Side-chain requirements of a minibinder against a bacterial DUF3037 protein

The target was a bacterial DUF3037 domain-containing protein, modelled with this sequence: MPMPDSADQPRPQSHPYEYALIRVVPRVDREEFVNVGVILLCRTLHFLDLRLRVDEARLLALHPGVDLDQVRAHLALIPQVMAGAGPFAGLDRAERFRWVAAPHSTTVQASPIHSGLCQDPVTALEQIFNKMVG

The starting design was an 81-residue minibinder: GEEFRKMMKEFEEELEEVLEELKKNPNKKGSAFRLNIKQQDIYERYYERIKDEDELKELDEKFEKAYLRFMEIMLESERGQ

In silico complex, binder last:
Amino acid sequence: MPMPDSADQPRPQSHPYEYALIRVVPRVDREEFVNVGVILLCRTLHFLDLRLRVDEARLLALHPGVDLDQVRAHLALIPQVMAGAGPFAGLDRAERFRWVAAPHSTTVQASPIHSGLCQDPVTALEQIFNKMVG
Amino acid sequence: GEEFRKMMKEFEEELEEVLEELKKNPNKKGSAFRLNIKQQDIYERYYERIKDEDELKELDEKFEKAYLRFMEIMLESERGQ
């Protein structure tokens, strides 16, 4: 900030957010996983968004027999839920977030929900994605 | 064994019944989500009965296939209301 006396301008507000990591579990019996995405909800800014990136080499390193087509099929469901396909049209952002973060598939799972504060949820999503998914 | 094979047939039949119920009214919000929960409850009942890792892998494979089919029907239903 070029002006130390900008106290007359509104300070950027901190907004609570929640996020979950999206994980692929190549072998459920080994409880090993690769983080492949982040879904983040910021209610006060009407924000729900997702970043996905699948490092297939890491999945194959954990389990050479992983069914990558099945993984892709499961991951493709998430954007459709978020966009309100089918009965999800009747759910709000928080309800869609909670559904994605709940257990449904054994191959694609979500982490526990985490919370934090941000000024910009786009930046928060990018920072979490870069740190946890890479 | 023979007992596990019978168990998997029963499991598949229970999952198929859920899928058939979904097909009757896939666009109805309360019904679709209740059936999604029922599908999860079915999986957990069978999961708790199985201790062998190879048998759990087969359970998981059958469940994941049924789950993907369920979700395809559920998500494609927006045109039908």
């Amino acid at each position: 900030m070029p002006m130390p006396d900008s106290a007359d301008q509104p300070r950027p507000q901190s907004h609570p957010y929640e996020y979950a990591l999206i994980r692929v579990v190549p072998r459920v019996d080994r409880e090993e996983f690769v983080n492949v995405g982040v879904i983040l909800l910021c209610r006060t800014l009407h924000f729900l968004d997702l970043r996905l990136r699948v490092d297939e080499a890491r999945l194959l390193a954990l389990h050479p027999g992983v069914d990558l087509d099945q993984v892709r099929a499961h991951l493709a469901l998430i954007p459709q839920v978020m966009a309100g396909a089918g009965p999800f049209a009747g759910l709000d952002r928080a309800e869609r977030f909670r559904w994605v973060a709940a257990p449904h598939s054994t191959t694609v799972q979500a982490s526990p929900i985490h919370s934090g504060l941000c000024q910009d949820p786009v930046t928060a999503l990018e920072q979490i994605f870069n740190k946890m998914v890479g | 064994g023979e007992e596990f094979r019978k168990m998997m047939k029963e499991f598949e039949e229970e999952l198929e019944e859920v899928l058939e119920e979904l097909k009757k009214n896939p666009n109805k919000k309360g019904s679709a989500f209740r059936l999604n929960i029922k599908q999860q409850d079915i999986y957990e009942r069978y999961y708790e009965r199985i201790k062998d890792e190879d048998e759990l892998k087969e359970l998981d494979e059958k469940f994941e296939k049924a789950y993907l089919r369920f979700m395809e029907i559920m998500l494609e239903s927006e045109r039908g209301q």

The binder met the target through its second and third helices. Binder Phe33, Met71, Met74 and Leu75 lay against a largely nonpolar patch that included target Leu77, Pro87, Phe88, Leu91 and Trp99, while binder Glu64 and Tyr67 faced target His74 and the loop from His104 to Thr107. All structures and binding effects were computed, and none was measured. Each trial modified the best design so far, called the template. Below, substituted residues belong to the binder and their contact partners to the target.

Trial 1 combined N27G+E53K+E64D+Y67H. Asn27 had no steady contact, Glu53 sat near the like charge of Asp29, Glu64 hydrogen-bonded to His74, Ser105 and Thr106, and Tyr67 rested on His74, His104 and Ser105. Predicted binding was improved, and the variant became the template. The shorter Asp64 formed hydrogen bonds to Thr106 and Thr107, including their backbone, and His67 kept His104 and Ser105. Gly27 and Lys53 made only marginal contact, and binder Asn36 lost its bond to His104. A closer fit to the loop and relief of charge repulsion are both plausible, but no substitution was isolated.

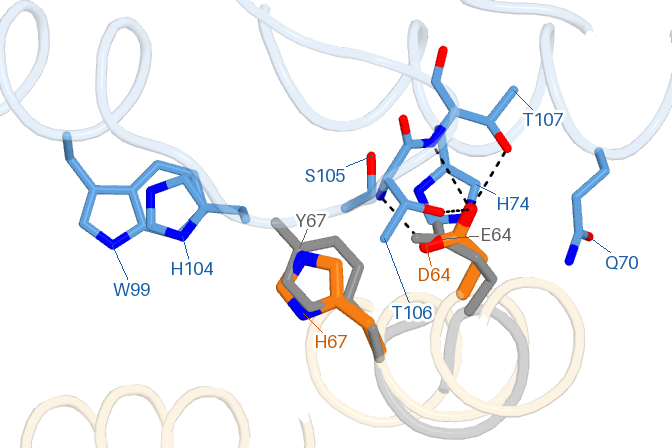
E64D and Y67H beside target His74 and His104 to Thr107, with old side chains in gray, new ones in orange and target residues in blue. Dashes in these pictures mark polar contacts in a single prediction; only those that persist from model to model count as bonds in the text.

Trial 2 introduced D60M+F63N+D64K+S77Y. Asp60 lay against Thr106, Asp64 was bonded to the threonine loop, and Phe63 and Ser77 only grazed the target. The variant scored far below the template, with no reliable binding mode. Lysine cannot accept hydrogen bonds as a carboxylate does, which makes position 64 a likely, though unproven, cause.

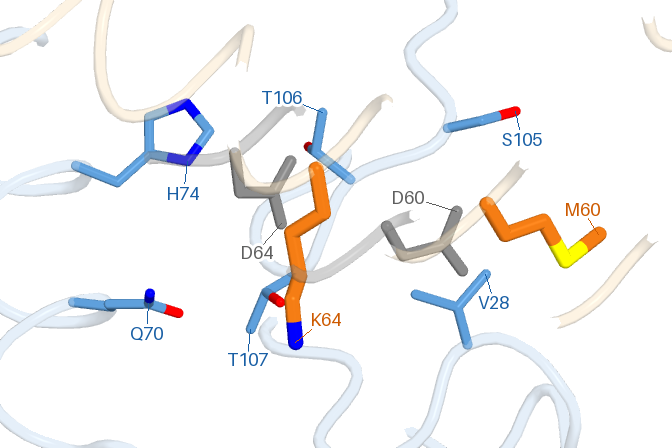
D64K and D60M with target Val28, His74 and Ser105 to Thr107.

Trial 3 tested R45E, at a second-helix position with no persistent target contact. The substitution was predicted to impair binding severely, and the complex could not be modelled with confidence. The contacts do not explain this, although a charge reversal might disturb the binder's own helices or its overall electrostatics.

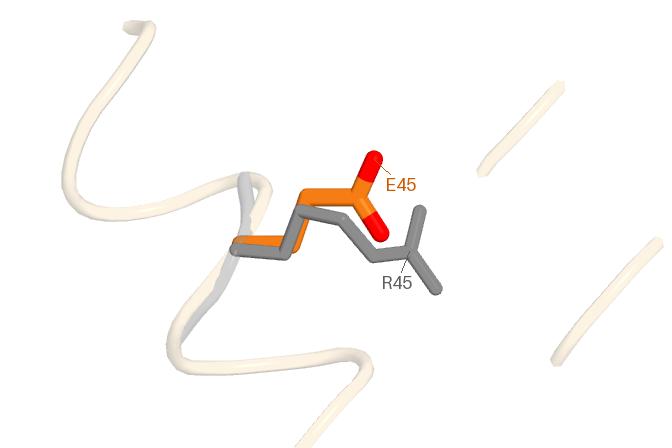
R45E, with the variant laid onto the template's pose and no target residue near enough to draw.

In trial 4, L68T replaced a leucine that packed against Ala73, His74 and Leu77. Predicted binding was greatly reduced, and no dependable pose emerged. Threonine is shorter, more polar and less favorable in a helix, so it probably could not cover this face of the target helix.

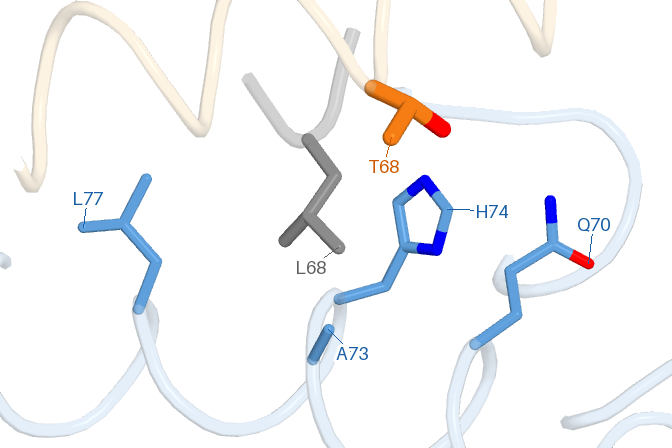
L68T opposite target Ala73, His74 and Leu77.

Trial 5 carried K53Q+D60N+K62I+M74I. Lys53 brushed Asp29, Asp60 touched Thr106, Lys62 had no stable partner, and Met74 covered Pro87 and Phe88. This set scored below the template. Gln53 settled against Asp29, Ile62 remained out of contact, and Asn60 and Ile74 kept their predecessors' partners. The contacts therefore offer no clear cause, though the branched isoleucine may fit less well than a flexible methionine.

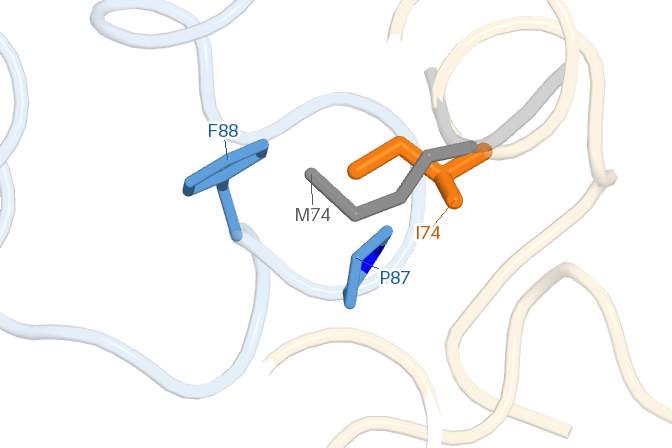
M74I next to target Pro87 and Phe88.

The substitutions in trial 6 were K29V+F33D+D64N+M71W. Lys29 bonded to the Gly90 backbone and lay along Leu91, Phe33 and Met71 shared Phe88 and Trp99, and Asp64 held the threonine loop. Together they were predicted to destabilize the complex strongly. Val29 and Asp33 touched only Trp99, Trp71 only Leu77, and Asn64 left the loop for Gln70. Both the nonpolar packing and the polar network had deteriorated, so either could account for the loss.

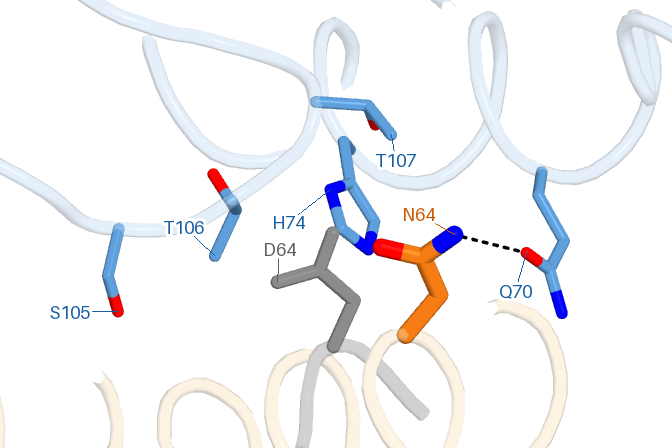
D64N among target Gln70, His74 and Ser105 to Thr107.

Trial 7 examined F33T alone, replacing a ring that contacted Pro87, Phe88, Leu91 and Trp99. Predicted binding was reduced. Thr33 scarcely reached Trp99, and a restored bond from binder Asn36 to His104 did not compensate. The patch appears to need a large hydrophobic side chain here.

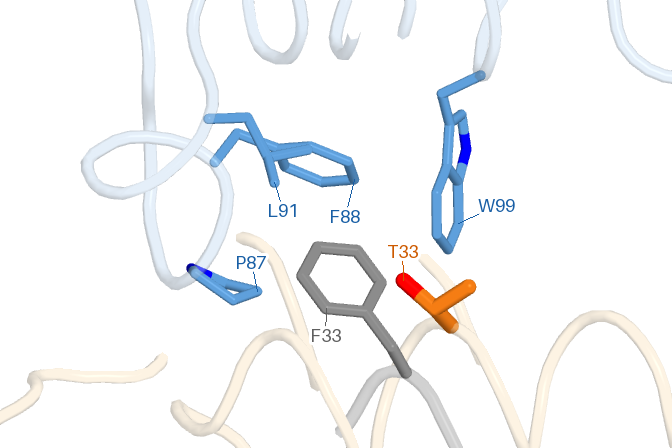
F33T facing target Pro87, Phe88, Leu91 and Trp99.

Trial 8 brought together G27N+D64N+L68V+L75K. Gly27 skimmed Pro87, Asp64 bonded to Thr106 and Thr107, Leu68 lay on Ala73, His74 and Leu77, and Leu75 nestled among Leu77, Gln80, Ala85 and Phe88. The variant scored well below the template, by a large margin, and had no credible pose. Neutralizing the aspartate, shortening one leucine and replacing the other with a charge could each have contributed.

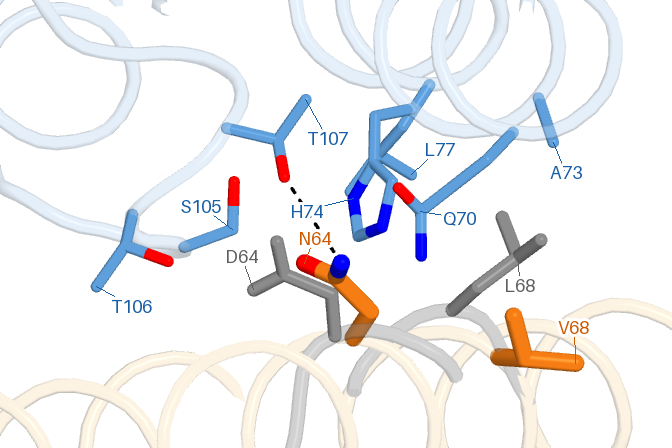
D64N and L68V with target Ala73, His74, Leu77 and Ser105 to Thr107.

Trial 9 applied D64Q to the aspartate that bonded to Thr106 and Thr107. It was predicted to impair binding. Gln64 kept bonds to His74 and the Thr107 backbone but lost those to Thr106 and the Thr107 side chain. Elsewhere, binder Tyr43 and Tyr47 reached Val28 and Asp29, while binder Met71 left Phe88, suggesting a shifted pose. A short carboxylate probably suits the loop's hydroxyl and backbone amide groups better than a longer, neutral side chain.

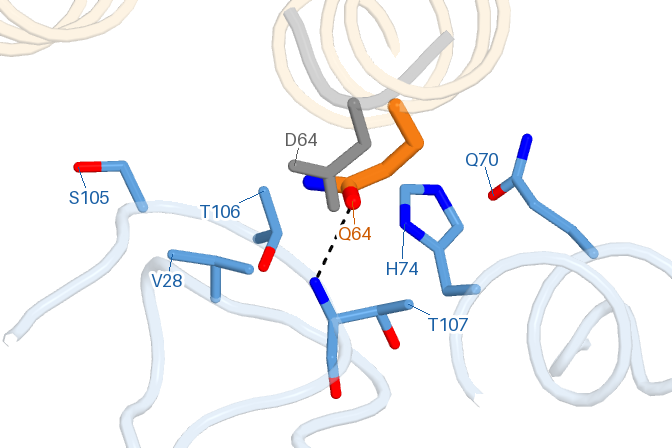
D64Q beside target Gln70, His74, Thr106 and Thr107.

In trial 10, Y43Q exchanged a tyrosine that leaned on Thr106. The resulting design scored below the template. Gln43 hydrogen-bonded to Ser105, and binder Lys29 and Ala32 gained contacts, but binder Leu75 lost Leu77. The new hydrogen bond was apparently worth less than the packing of the aromatic ring.

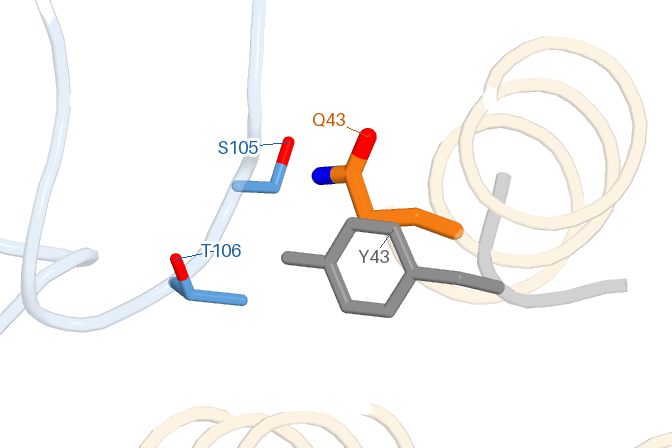
Y43Q near target Ser105 and Thr106.

Trial 11 comprised K29Q+D64R+M74F+L75F. Lys29 bonded to Gly90, Asp64 engaged the threonine loop, and Met74 and Leu75 both touched Phe88. Predicted binding was sharply reduced, leaving no trustworthy model of the complex. Arginine in place of the short acid is a reasonable suspect, although adjacent phenylalanines might also have crowded the interface.

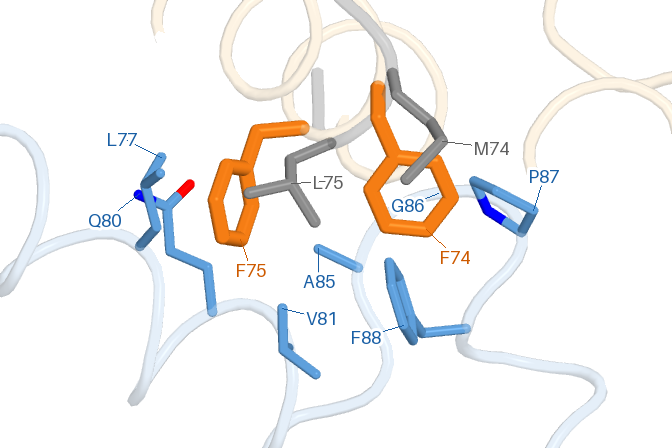
L75F and M74F near target Leu77, Gln80, Pro87 and Phe88, with the variant laid onto the template's pose.

Trial 12 made the single substitution L75D, where leucine contacted Leu77, Gln80, Ala85 and Phe88. This was predicted to destabilize the complex severely, and the binder's placement became uncertain. A carboxylate in this mostly nonpolar pocket would probably shed water without finding a compensating charge.

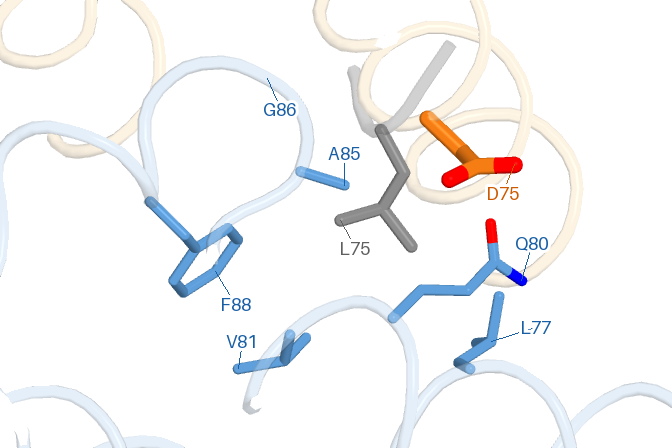
L75D among target Leu77, Gln80, Ala85 and Phe88, with the variant laid onto the template's pose.

Trial 13 used K29Y+F33W+K65R+L75F. Lys29 contacted Gly90 and Leu91, Lys65 just reached Gln70, and Phe33 and Leu75 flanked Phe88. Predicted binding was essentially unchanged, and the template was retained. Tyr29 packed on Leu91 and Trp99, Trp33 moved to Arg98, Trp99 and Ala102, and Phe75 spread across Gln80 and Ala85 to Phe88. Arg65 remained peripheral. Large hydrophobic groups thus seemed tolerable, with new packing perhaps offsetting what was lost.

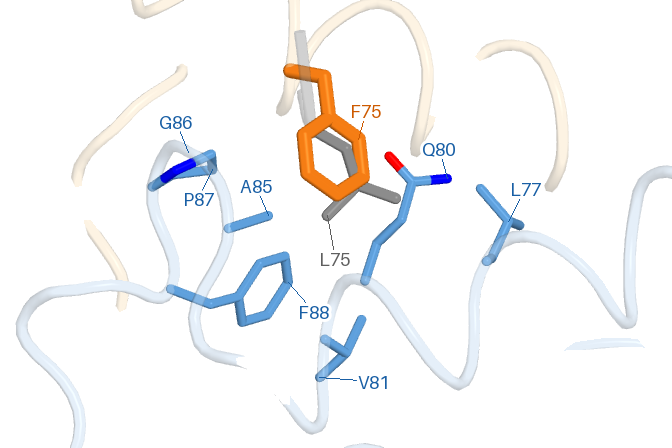
L75F against target Gln80 and Ala85 to Phe88.

Trial 14 placed R79P in the binder's C-terminal loop, where the arginine had no lasting contact. It was predicted to improve binding and was carried into the template. Pro79 packed on Ala89, while binder Lys29 closed onto Gly90 and binder Lys57 onto Arg27. Proline probably added a small nonpolar contact and may also have stiffened the chain just beyond the helix.

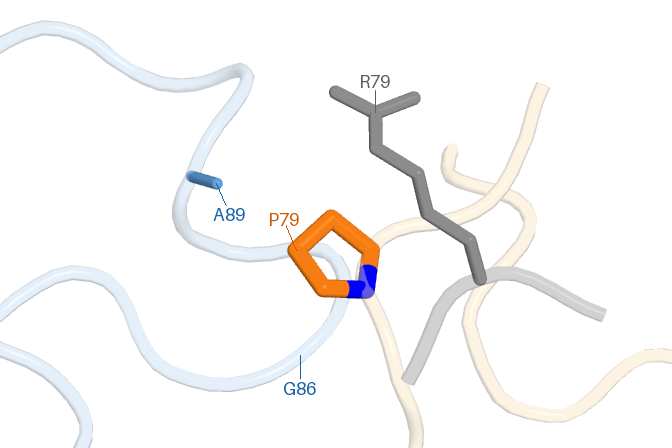
R79P near target Gly86 and Ala89, with the earlier binder laid onto the new pose.

Trial 15 consisted of Q40N+K57Q+K65R+L75K. In the current template, Gln40 bonded to Ser105, Lys57 lay on Arg27, Lys65 grazed Gln70, and Leu75 filled its pocket, now including Val81. The variant scored far below the template. All the new side chains made only glancing contact, and binder Phe33 lost Pro87 and Phe88, despite a new salt bridge from binder Lys29 to Glu95. The withdrawal of Lys75 from the pocket agreed with the L75D result, suggesting that charge of either sign is unwelcome there.

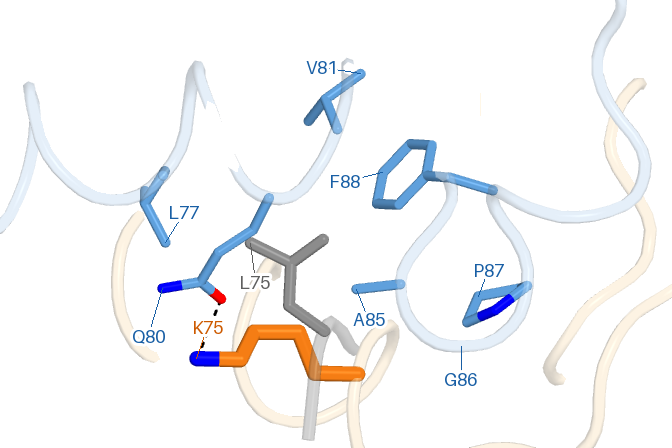
L75K beside target Leu77, Gln80, Val81, Ala85 and Phe88.

Trial 16 joined K28D+N36V+D60N+F63Y. Lys28 brushed Pro87, Asn36 bonded to Trp99, and Phe63 rested on Ser105 and Thr106. Asp60 touched Val28 and bonded to the backbone of Asp29, close to that residue's negative charge. Predicted binding was improved, making this variant the template. Asn60 kept Val28 without the charge conflict, Asp28 and Tyr63 retained the earlier partners, and Val36 made no steady contact. Binder Gln40 also lost its bond to Ser105. Reduced repulsion may have outweighed the lost hydrogen bonds, but D60N was also part of the lower-scoring trial 5 and cannot be credited alone.

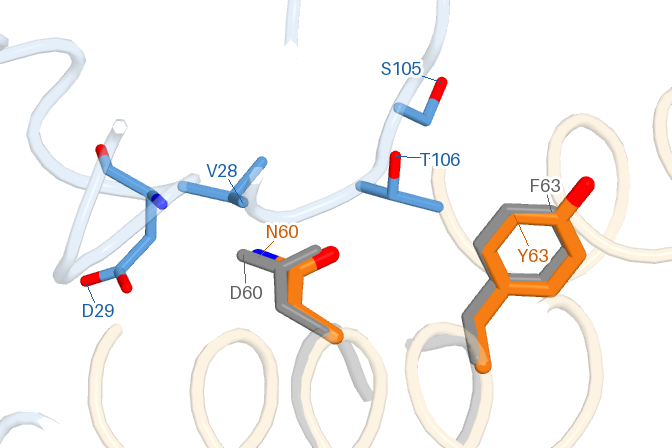
D60N and F63Y with target Val28, Asp29, Ser105 and Thr106.

Trial 17 tested K57R, replacing a lysine that packed against Arg27. The variant scored about level with the template and was not adopted. Arg57 placed its positive charge near Arg27, and exchanging one long basic residue for another evidently mattered little.

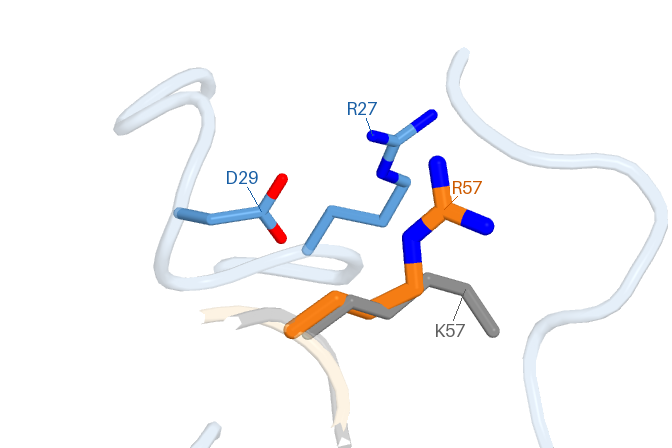
K57R near target Arg27 and Asp29.

The best design was therefore that of trial 16, carrying N27G+K28D+N36V+E53K+D60N+F63Y+E64D+Y67H+R79P. It scored far above the starting design and had a confidently predicted interface. Its sequence was: GEEFRKMMKEFEEELEEVLEELKKNPGDKGSAFRLVIKQQDIYERYYERIKDKDELKELNEKYDKAHLRFMEIMLESEPGQ

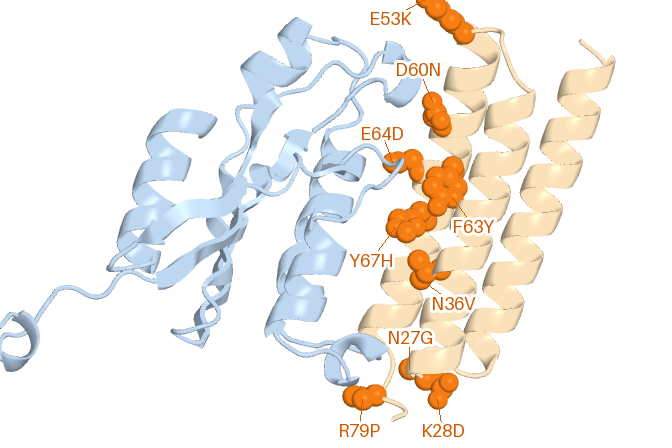
The final complex, with the target in pale blue, the binder in pale orange and side chains that differ from the start as orange spheres.

Overall, the predictions favored broad hydrophobic coverage beside a compact polar anchor. Binder Phe33, Leu68 and Leu75 covered the target surface formed by Ala73, Leu77, Ala85, Pro87, Phe88 and Leu91, and a small polar or charged replacement at each reduced predicted binding. Binder Met71 and Met74 completed this packing, though neither was varied alone. The anchor was binder Asp64, which in the best design bonded to target Gln70, His74 and the Thr107 backbone. At the margins, the models favored an aromatic residue at binder position 43 and proline at 79, and, less certainly, the absence of acidic side chains near target Asp29. They argued against amide or basic residues at binder position 64, charge at 75, glutamate in place of binder Arg45, and trading nonpolar packing for an isolated hydrogen bond.